Minibinder design against a Balneolales anti-sigma factor antagonist

The target was an anti-sigma factor antagonist from Balneolales, or possibly one domain of it. Its site was a mostly helical surface that mixed hydrophobic side chains with charged and polar ones.

Target sequence: MKLDLQQNEDYALLTPHASKLDSTVAPDLKSNIILLGNTFDTGGLIINLENVEFADSSGLSALLLAFRMYRDSGRTLVLCCLQERVQKLLDISQLTNSFIIKERLDEAIEVFTAYESDDDEDADDDDDF

Starting minibinder, 93 residues: SREELKRKADEKTDELIEKYENRFEDEELKEEFRVAMEAAGLAAQRIMIEKGVEYEDEEDFDRKFREARKEAFEKLAKFLNFSEKVKEIVMNN

Computed backbone of the complex, before any changes:
């Protein structure tokens, strides 16, 4: 497998190993995104792009799939560790503001672990307003 | 409203993909076309929201959205390589 998948009760984490998100890799990434989005009811998804130096239209397609799927289900998608060329792709496409982007993995994880409601196993979440 | 504009833009993008994707001979070109339209559509809706663009009816929306998509796609196509057939259809519809 050309990517790592980790998951817990708060989020799933996908880390592609490839340096190029192209047509040889994007289908596997999409398959995992679809699987996670349809079968695991986590708080959201982190895609760690630390190894990715470049993304073509196929790679962009995978990122757009993740965006729409998590937006449509009301769940959170975070991208992290973007390298220069991937960041430039999003900037030129004017898509940077469509994604939650963090510089480091620990910052991306904080998006999901900082929620007060995520620590309530009893589901006795009392809205304090 | 922002939410209504986003929904109309997404619906129009999906409509255009469905209308034109069968002009492409193979799945790779169809997928390339879908990506181009989706990326341009998302960028266009952001541009329209940021500029406070308003529209009177669906025809006016379609015209303004197409102009924004064309502008957005021109920038994307300078950075990524798209086939000439995909560029022609995206730029003209």
């Amino acid at each position: 497998m050309k990517l790592d998948l980790q998951q817990n009760e708060d989020y799933a984490l996908l880390t592609p190993h490839a340096s190029k998100l192209d047509s040889t890799v994007a289908p596997d990434l999409k398959s995992n995104i679809i699987l996670l989005g349809n079968t695991f009811d986590t708080g959201g998804l982190i895609i760690n792009l630390e190894n990715v130096e470049f993304a073509d239209s196929s790679g962009l397609s995978a990122l757009l799939l993740a965006f729409r799927m998590y937006r449509d289900s009301g769940r959170t998608l975070v991208l992290c560790c973007l390298q220069e060329r991937v960041q430039k792709l999003l900037d030129i496409s004017q898509l940077t503001n469509s994604f939650i982007i963090k510089e480091r993995l620990d910052e991306a994880i904080e998006v999901f672990t900082a929620y007060e409601s995520d620590d309530d196993e009893d589901a006795d979440d009392d809205d304090d307003f | 409203s922002r939410e209504e504009l986003k929904r109309k833009a997404d619906e129009k993008t999906d409509e255009l993909i469905e209308k034109y994707e069968n002009r492409f001979e193979d799945e790779e070109l169809k997928e390339e076309f879908r990506v181009a339209m989706e990326a341009a559509g998302l960028a266009a809706q952001r541009i329209m929201i940021e500029k406070g663009v308003e529209y009177e009816d669906e025809e006016d929306f379609d015209r303004k959205f197409r102009e924004a998509r064309k502008e957005a796609f021109e920038k994307l196509a300078k950075f990524l390589n798209f086939s000439e057939k995909v560029k022609e259809i995206v730029m003209n519809n």

The site included the target's hydrophobic L60, L64, F67, L89, I92 and L95, charged K30, D56, R68, R71, R85 and K88, and polar S57, S61, S93, Q94 and N97. All structures and binding effects described here were computed, not measured. Mutations were always in the binder, and each variant was built on and compared with the current lead, initially the starting design.

Variant 1 combined R63->E and K75->G in helix 3. R63 had no stable target contact, and K75 grazed target I92 and Q94. The pair was predicted to impair binding. G75 still grazed I92, while binder L42 and A43 gained packing against target S98 and Q94, respectively. These contacts did not explain the loss.

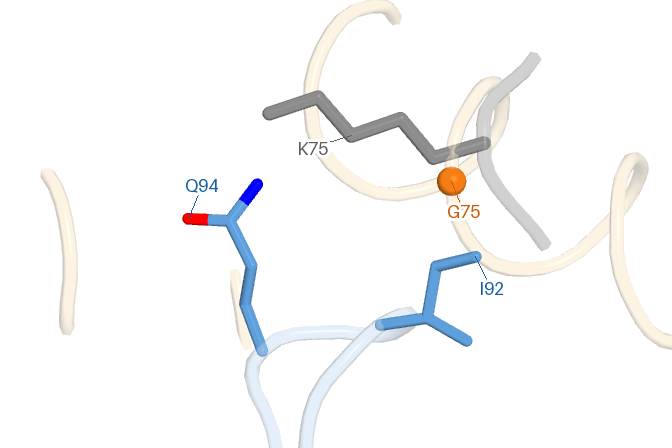
K75->G near target I92 and Q94, with the old side chain in gray, the new in orange and target residues in blue. Throughout, dashed lines are the polar contacts of just the one model drawn; some don't hold up in repeat predictions, and the text doesn't count them.

Variant 2 carried D10->Q, D14->N, L42->D and F79->L. D10 and D14 had formed salt bridges with target R71 and R68, respectively; L42 had rested on target F67 and L95, and F79 on K88, L89 and I92. The set was predicted to impair binding severely, and no reliable complex emerged. Placing a charge against hydrophobic residues at position 42 was one plausible cause, though it was not isolated.

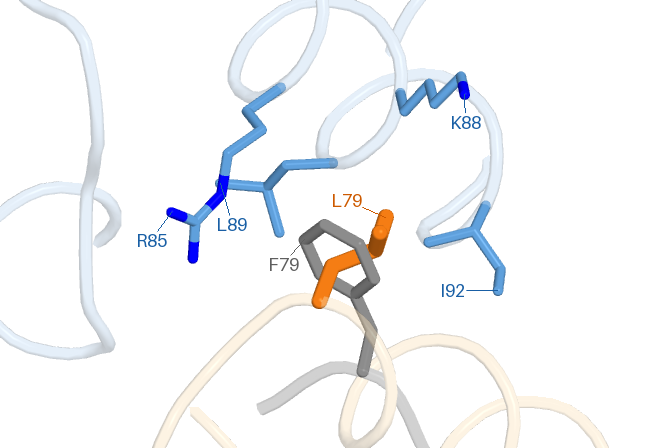
F79->L with target R85, K88, L89 and I92.

Variant 3 paired E31->K with L80->F. E31 had made a salt bridge with target K30 and a hydrogen bond to S61, while L80, in a loop, lay against target D56 and L89. A large impairment of binding was predicted, with the binder's placement uncertain. Repulsion between the new lysine and target K30 may have contributed.

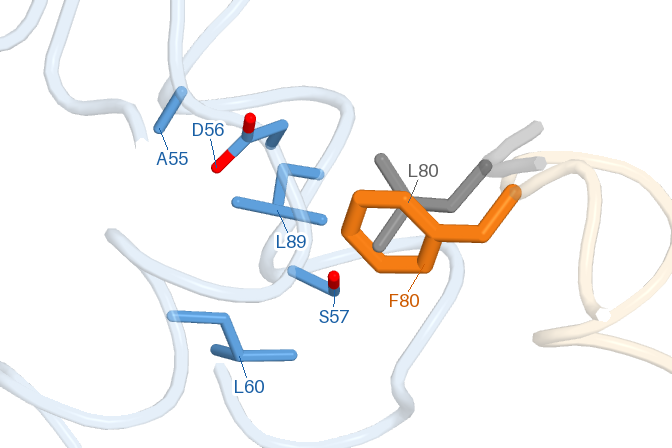
L80->F with target D56, S57, L60 and L89.

Variant 4 combined L80->F with E32->D, at a helix 2 residue that had only brushed target S57. This was predicted to impair binding. D32 hydrogen-bonded to S57 and F80 additionally reached target S57 and L60, but binder L76 lost target L60, and binder I47 lost target Q94. The ring may have displaced neighboring packing.

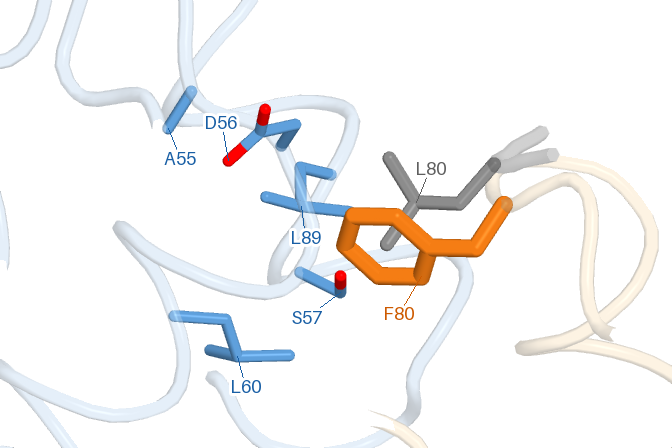
L80->F beside target A55, D56, S57, L60 and L89.

In variant 5, L80->M alone replaced the leucine facing target D56 and L89. It was predicted to impair binding. Methionine added target S57 and L60, while binder F82 lost its contact with S57, suggesting that the longer side chain competed for occupied space.

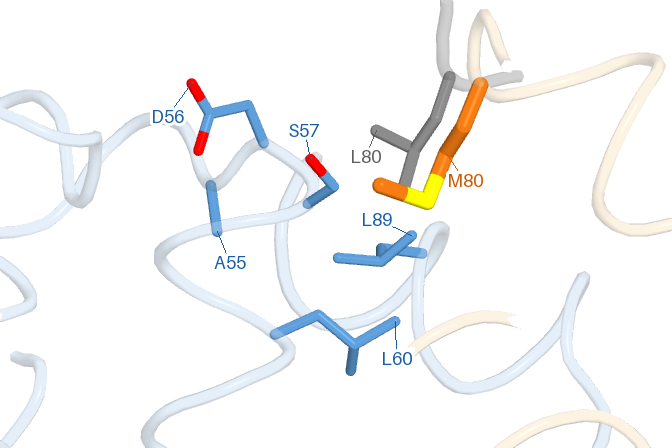
L80->M with target D56, S57, L60 and L89.

Variant 6 changed helix 2 through A43->G, R46->S, E50->Q and K51->Q. A43 had grazed target S93, Q94 and L95; R46 had packed against target N97, which E50 brushed; K51 had no lasting contact. Together they were predicted to improve binding, and this became the current lead. S46 packed against Q94 and hydrogen-bonded to N97, and binder K75 settled onto target I92. Smaller side chains perhaps allowed a closer fit, but no single mutation could be credited.

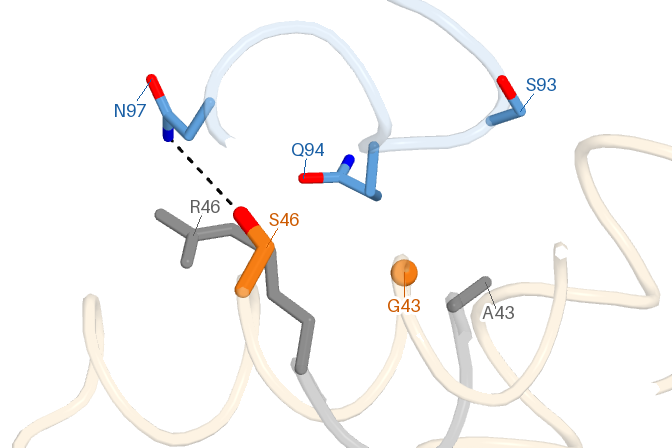
R46->S and A43->G with target S93, Q94 and N97.

Variant 7, D10->L, replaced the helix 1 aspartate paired with target R71. Predicted binding was essentially unchanged. Leucine lay against R71, so packing may have compensated for the lost salt bridge.

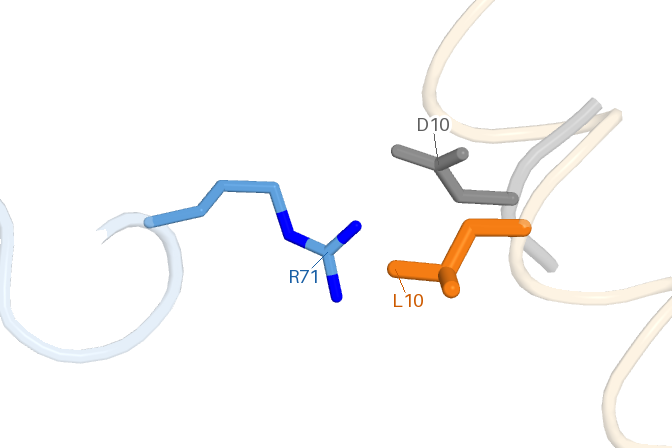
D10->L beside target R71.

Variant 8 introduced E3->R and L76->W. E3 had no persistent contact, whereas L76 in helix 3 sat against target L60 and S93. The combination was predicted to impair binding greatly and gave no dependable bound structure. Tryptophan was possibly too bulky there, although E3->R could not be excluded.

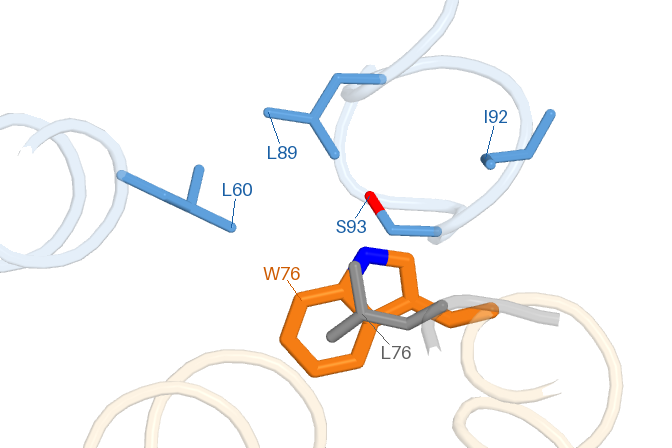
L76->W with target L60, L89, I92 and S93.

Variant 9 joined K6->E, at a position without stable contacts, to F79->Y, whose original ring lay on target K88, L89 and I92. Little change in binding was predicted. Tyrosine kept that packing and hydrogen-bonded to the backbone of target R85, while E6 grazed target R71. The site apparently had room for the hydroxyl.

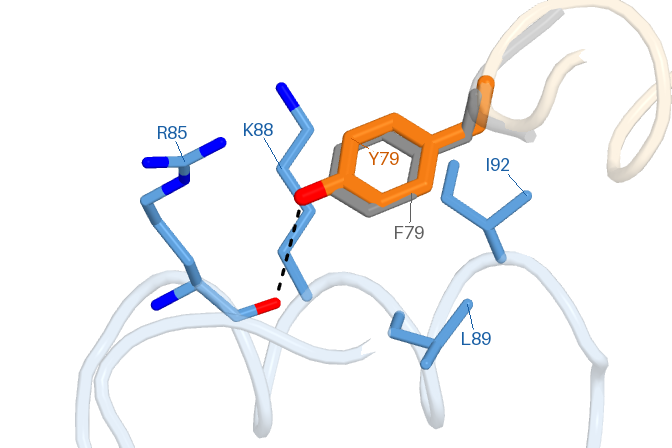
F79->Y with target R85, K88, L89 and I92.

Variant 10 was K75->G alone, removing a side chain that now rested on target I92. It was predicted to improve binding and became the current lead. Glycine only grazed I92, so the contacts offered no clear explanation. The contrast with variant 1 could have reflected either R63->E or the intervening helix 2 mutations.

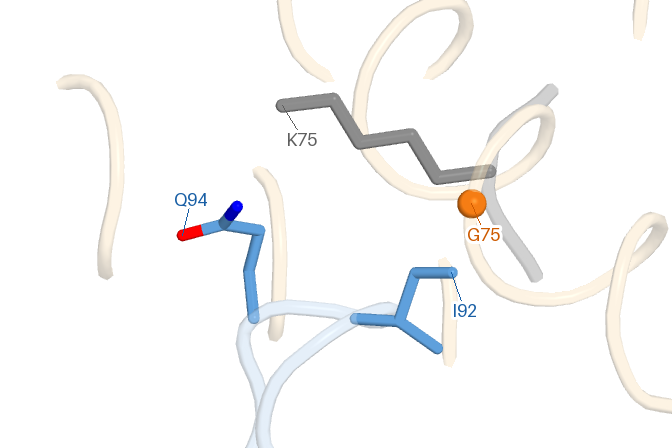
K75->G with target I92 and Q94.

Variant 11, E31->D, shortened the helix 2 acid that engaged target K30 and S61. Predicted binding stayed about the same. D31 held neither contact, suggesting that these interactions contributed little overall.

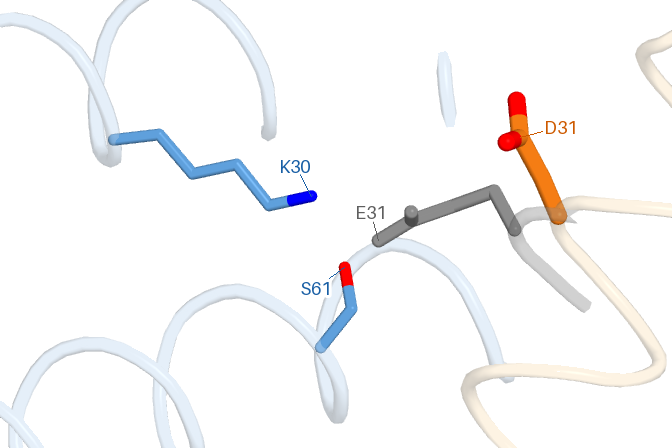
E31->D with target K30 and S61.

In variant 12, F79->I replaced the ring lying across target R85, K88, L89 and I92. This left predicted binding roughly level. Isoleucine retained all but R85, so hydrophobic packing seemed to matter more than aromaticity.

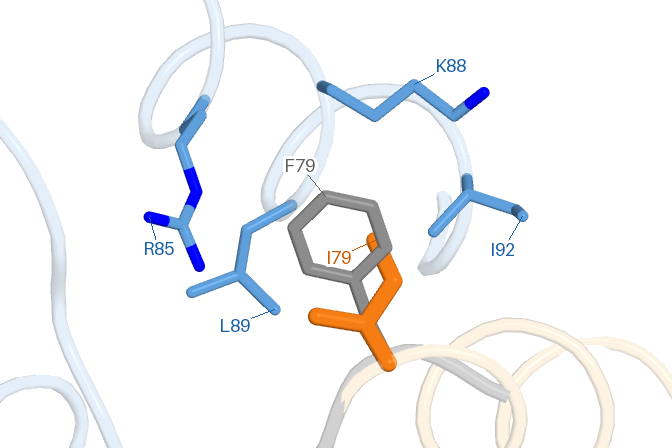
F79->I with target R85, K88, L89 and I92.

Variant 13 carried V35->I, A39->F, A72->H and K78->L. In helix 2, V35 had contacted target L60 and S61, and A39 had grazed target L60, L64 and L95. In helix 3, A72 had met target Q94, and K78 target I92. The mutations were predicted to impair binding sharply, leaving no trustworthy binding arrangement. Crowding where large rings replaced alanines was a possible cause.

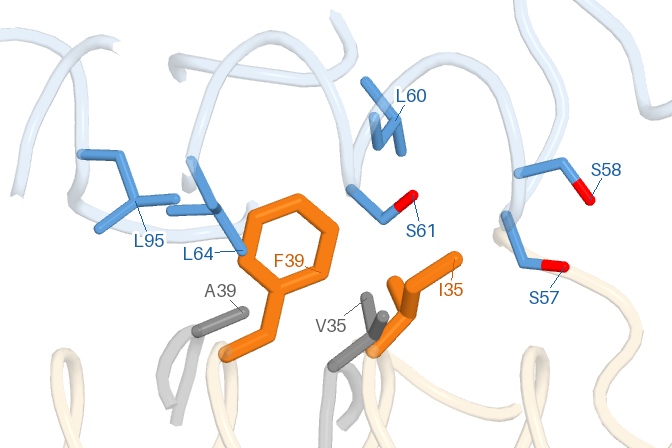
V35->I and A39->F with target L60, S61, L64 and L95.

Variant 14 combined D10->Q, at the salt bridge to target R71, with A44->G, at a helix 2 position lacking steady contacts. The pair was predicted to improve binding and became the current lead. Q10 both hydrogen-bonded to and packed against R71, although binder D14 lost its salt bridge to target R68. Glutamine's length and polar tip may have suited R71, but its effect was not separated from that of A44->G.

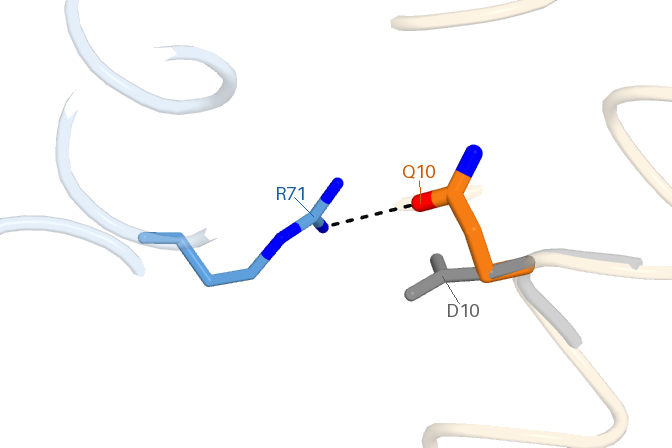
D10->Q beside target R71.

Variant 15, S46->H, replaced a serine that by then only brushed target Q94 and N97. It was predicted to impair binding. Histidine packed against and hydrogen-bonded to N97, but binder A72 lost target Q94, hinting that the ring shifted the local fit.

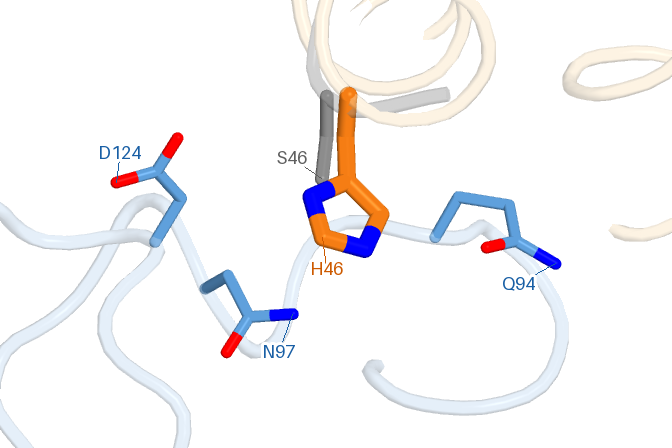
S46->H with target Q94, N97 and D124.

Variant 16 made Q50->T, where glutamine lightly touched target Q94 and N97. No appreciable change in binding was predicted. Threonine grazed only N97, consistent with a peripheral position.

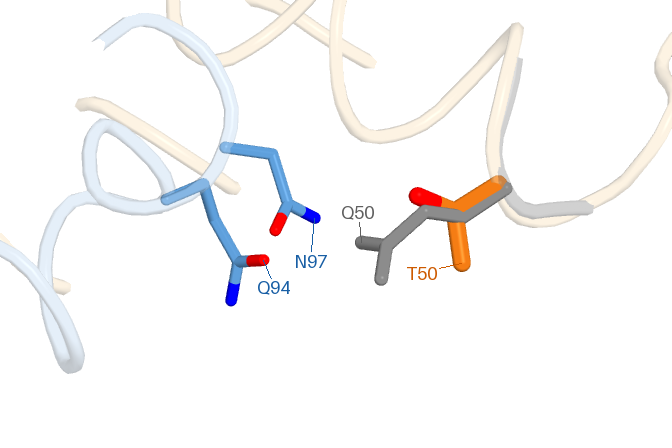
Q50->T with target Q94 and N97.

Variant 17, L42->K, replaced the helix 2 leucine seated on target F67 and L95. This single mutation was predicted to impair binding severely, and the binder could not be placed reliably. As with aspartate in variant 2, the hydrophobic patch probably could not accommodate a charge.

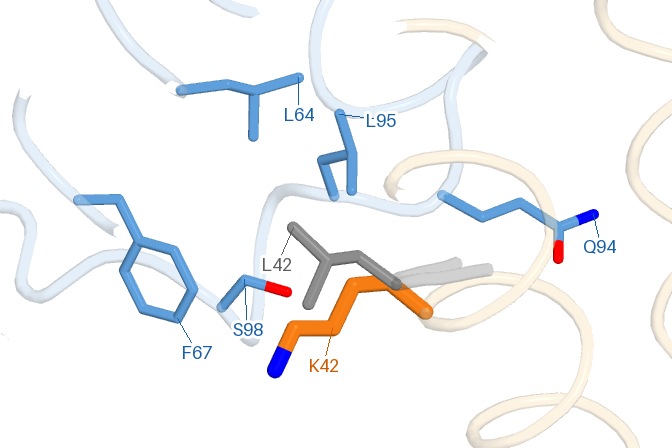
L42->K with target L64, F67, L95 and S98.

Variant 18 combined E38->N, Q50->K, A72->S and L80->V. E38 had formed a salt bridge with target R68, Q50 had brushed target Q94 and N97, A72 had met Q94, and L80 had covered target D56, S57 and L89. The set was predicted to impair binding greatly. N38 lost the salt bridge and V80 retained only S57, although S72 hydrogen-bonded to the backbone of target S93 and binder L42 gained target S98. The losses likely outweighed the gains, but no mutation was isolated.

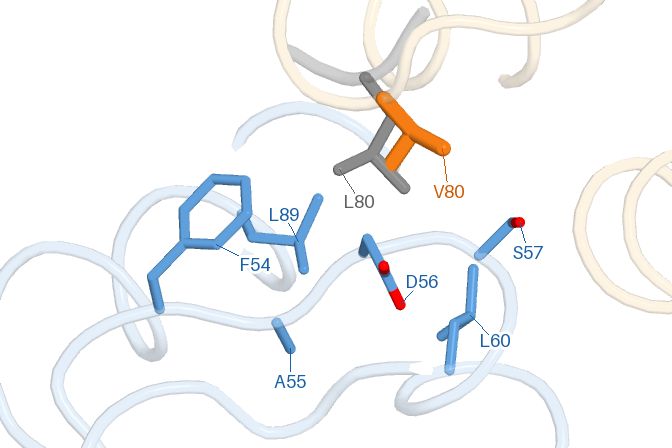
L80->V with target D56, S57, L60 and L89.

The best design was variant 14, which was predicted to improve binding greatly over the start and had a confidently modelled interface. It carried D10->Q, A43->G, A44->G, R46->S, E50->Q, K51->Q and K75->G.

Final sequence: SREELKRKAQEKTDELIEKYENRFEDEELKEEFRVAMEAAGLGGQSIMIQQGVEYEDEEDFDRKFREARKEAFEGLAKFLNFSEKVKEIVMNN

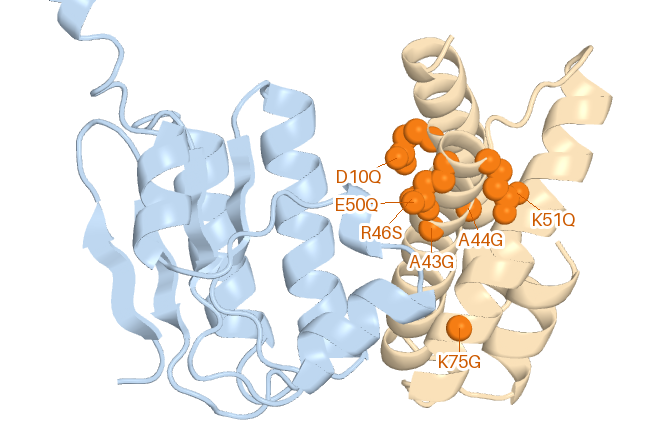
The final complex, with the target in pale blue, the binder in pale orange and side chains that differ from the start as orange spheres.

Overall, the predictions favored a closely fitted hydrophobic core: binder V35 and L76 on target L60, binder L42 on target F67 and L95, and binder F79 and L80 around target L89. Position 79 accepted phenylalanine, tyrosine or isoleucine, whereas leucine fared best at 80. Around this core, they favored designs with glutamine at 10 facing target R71, glutamate at 38 facing target R68, and small residues at 43, 46 and 75 near target I92 to N97, though several of these preferences rested on combined mutations. Aspartate at 31 and threonine at 50 were tolerated. The predictions argued most directly against charge at 42, histidine at 46 and replacing L80, and more tentatively against lysine at 31 or large rings at 39, 72 and 76.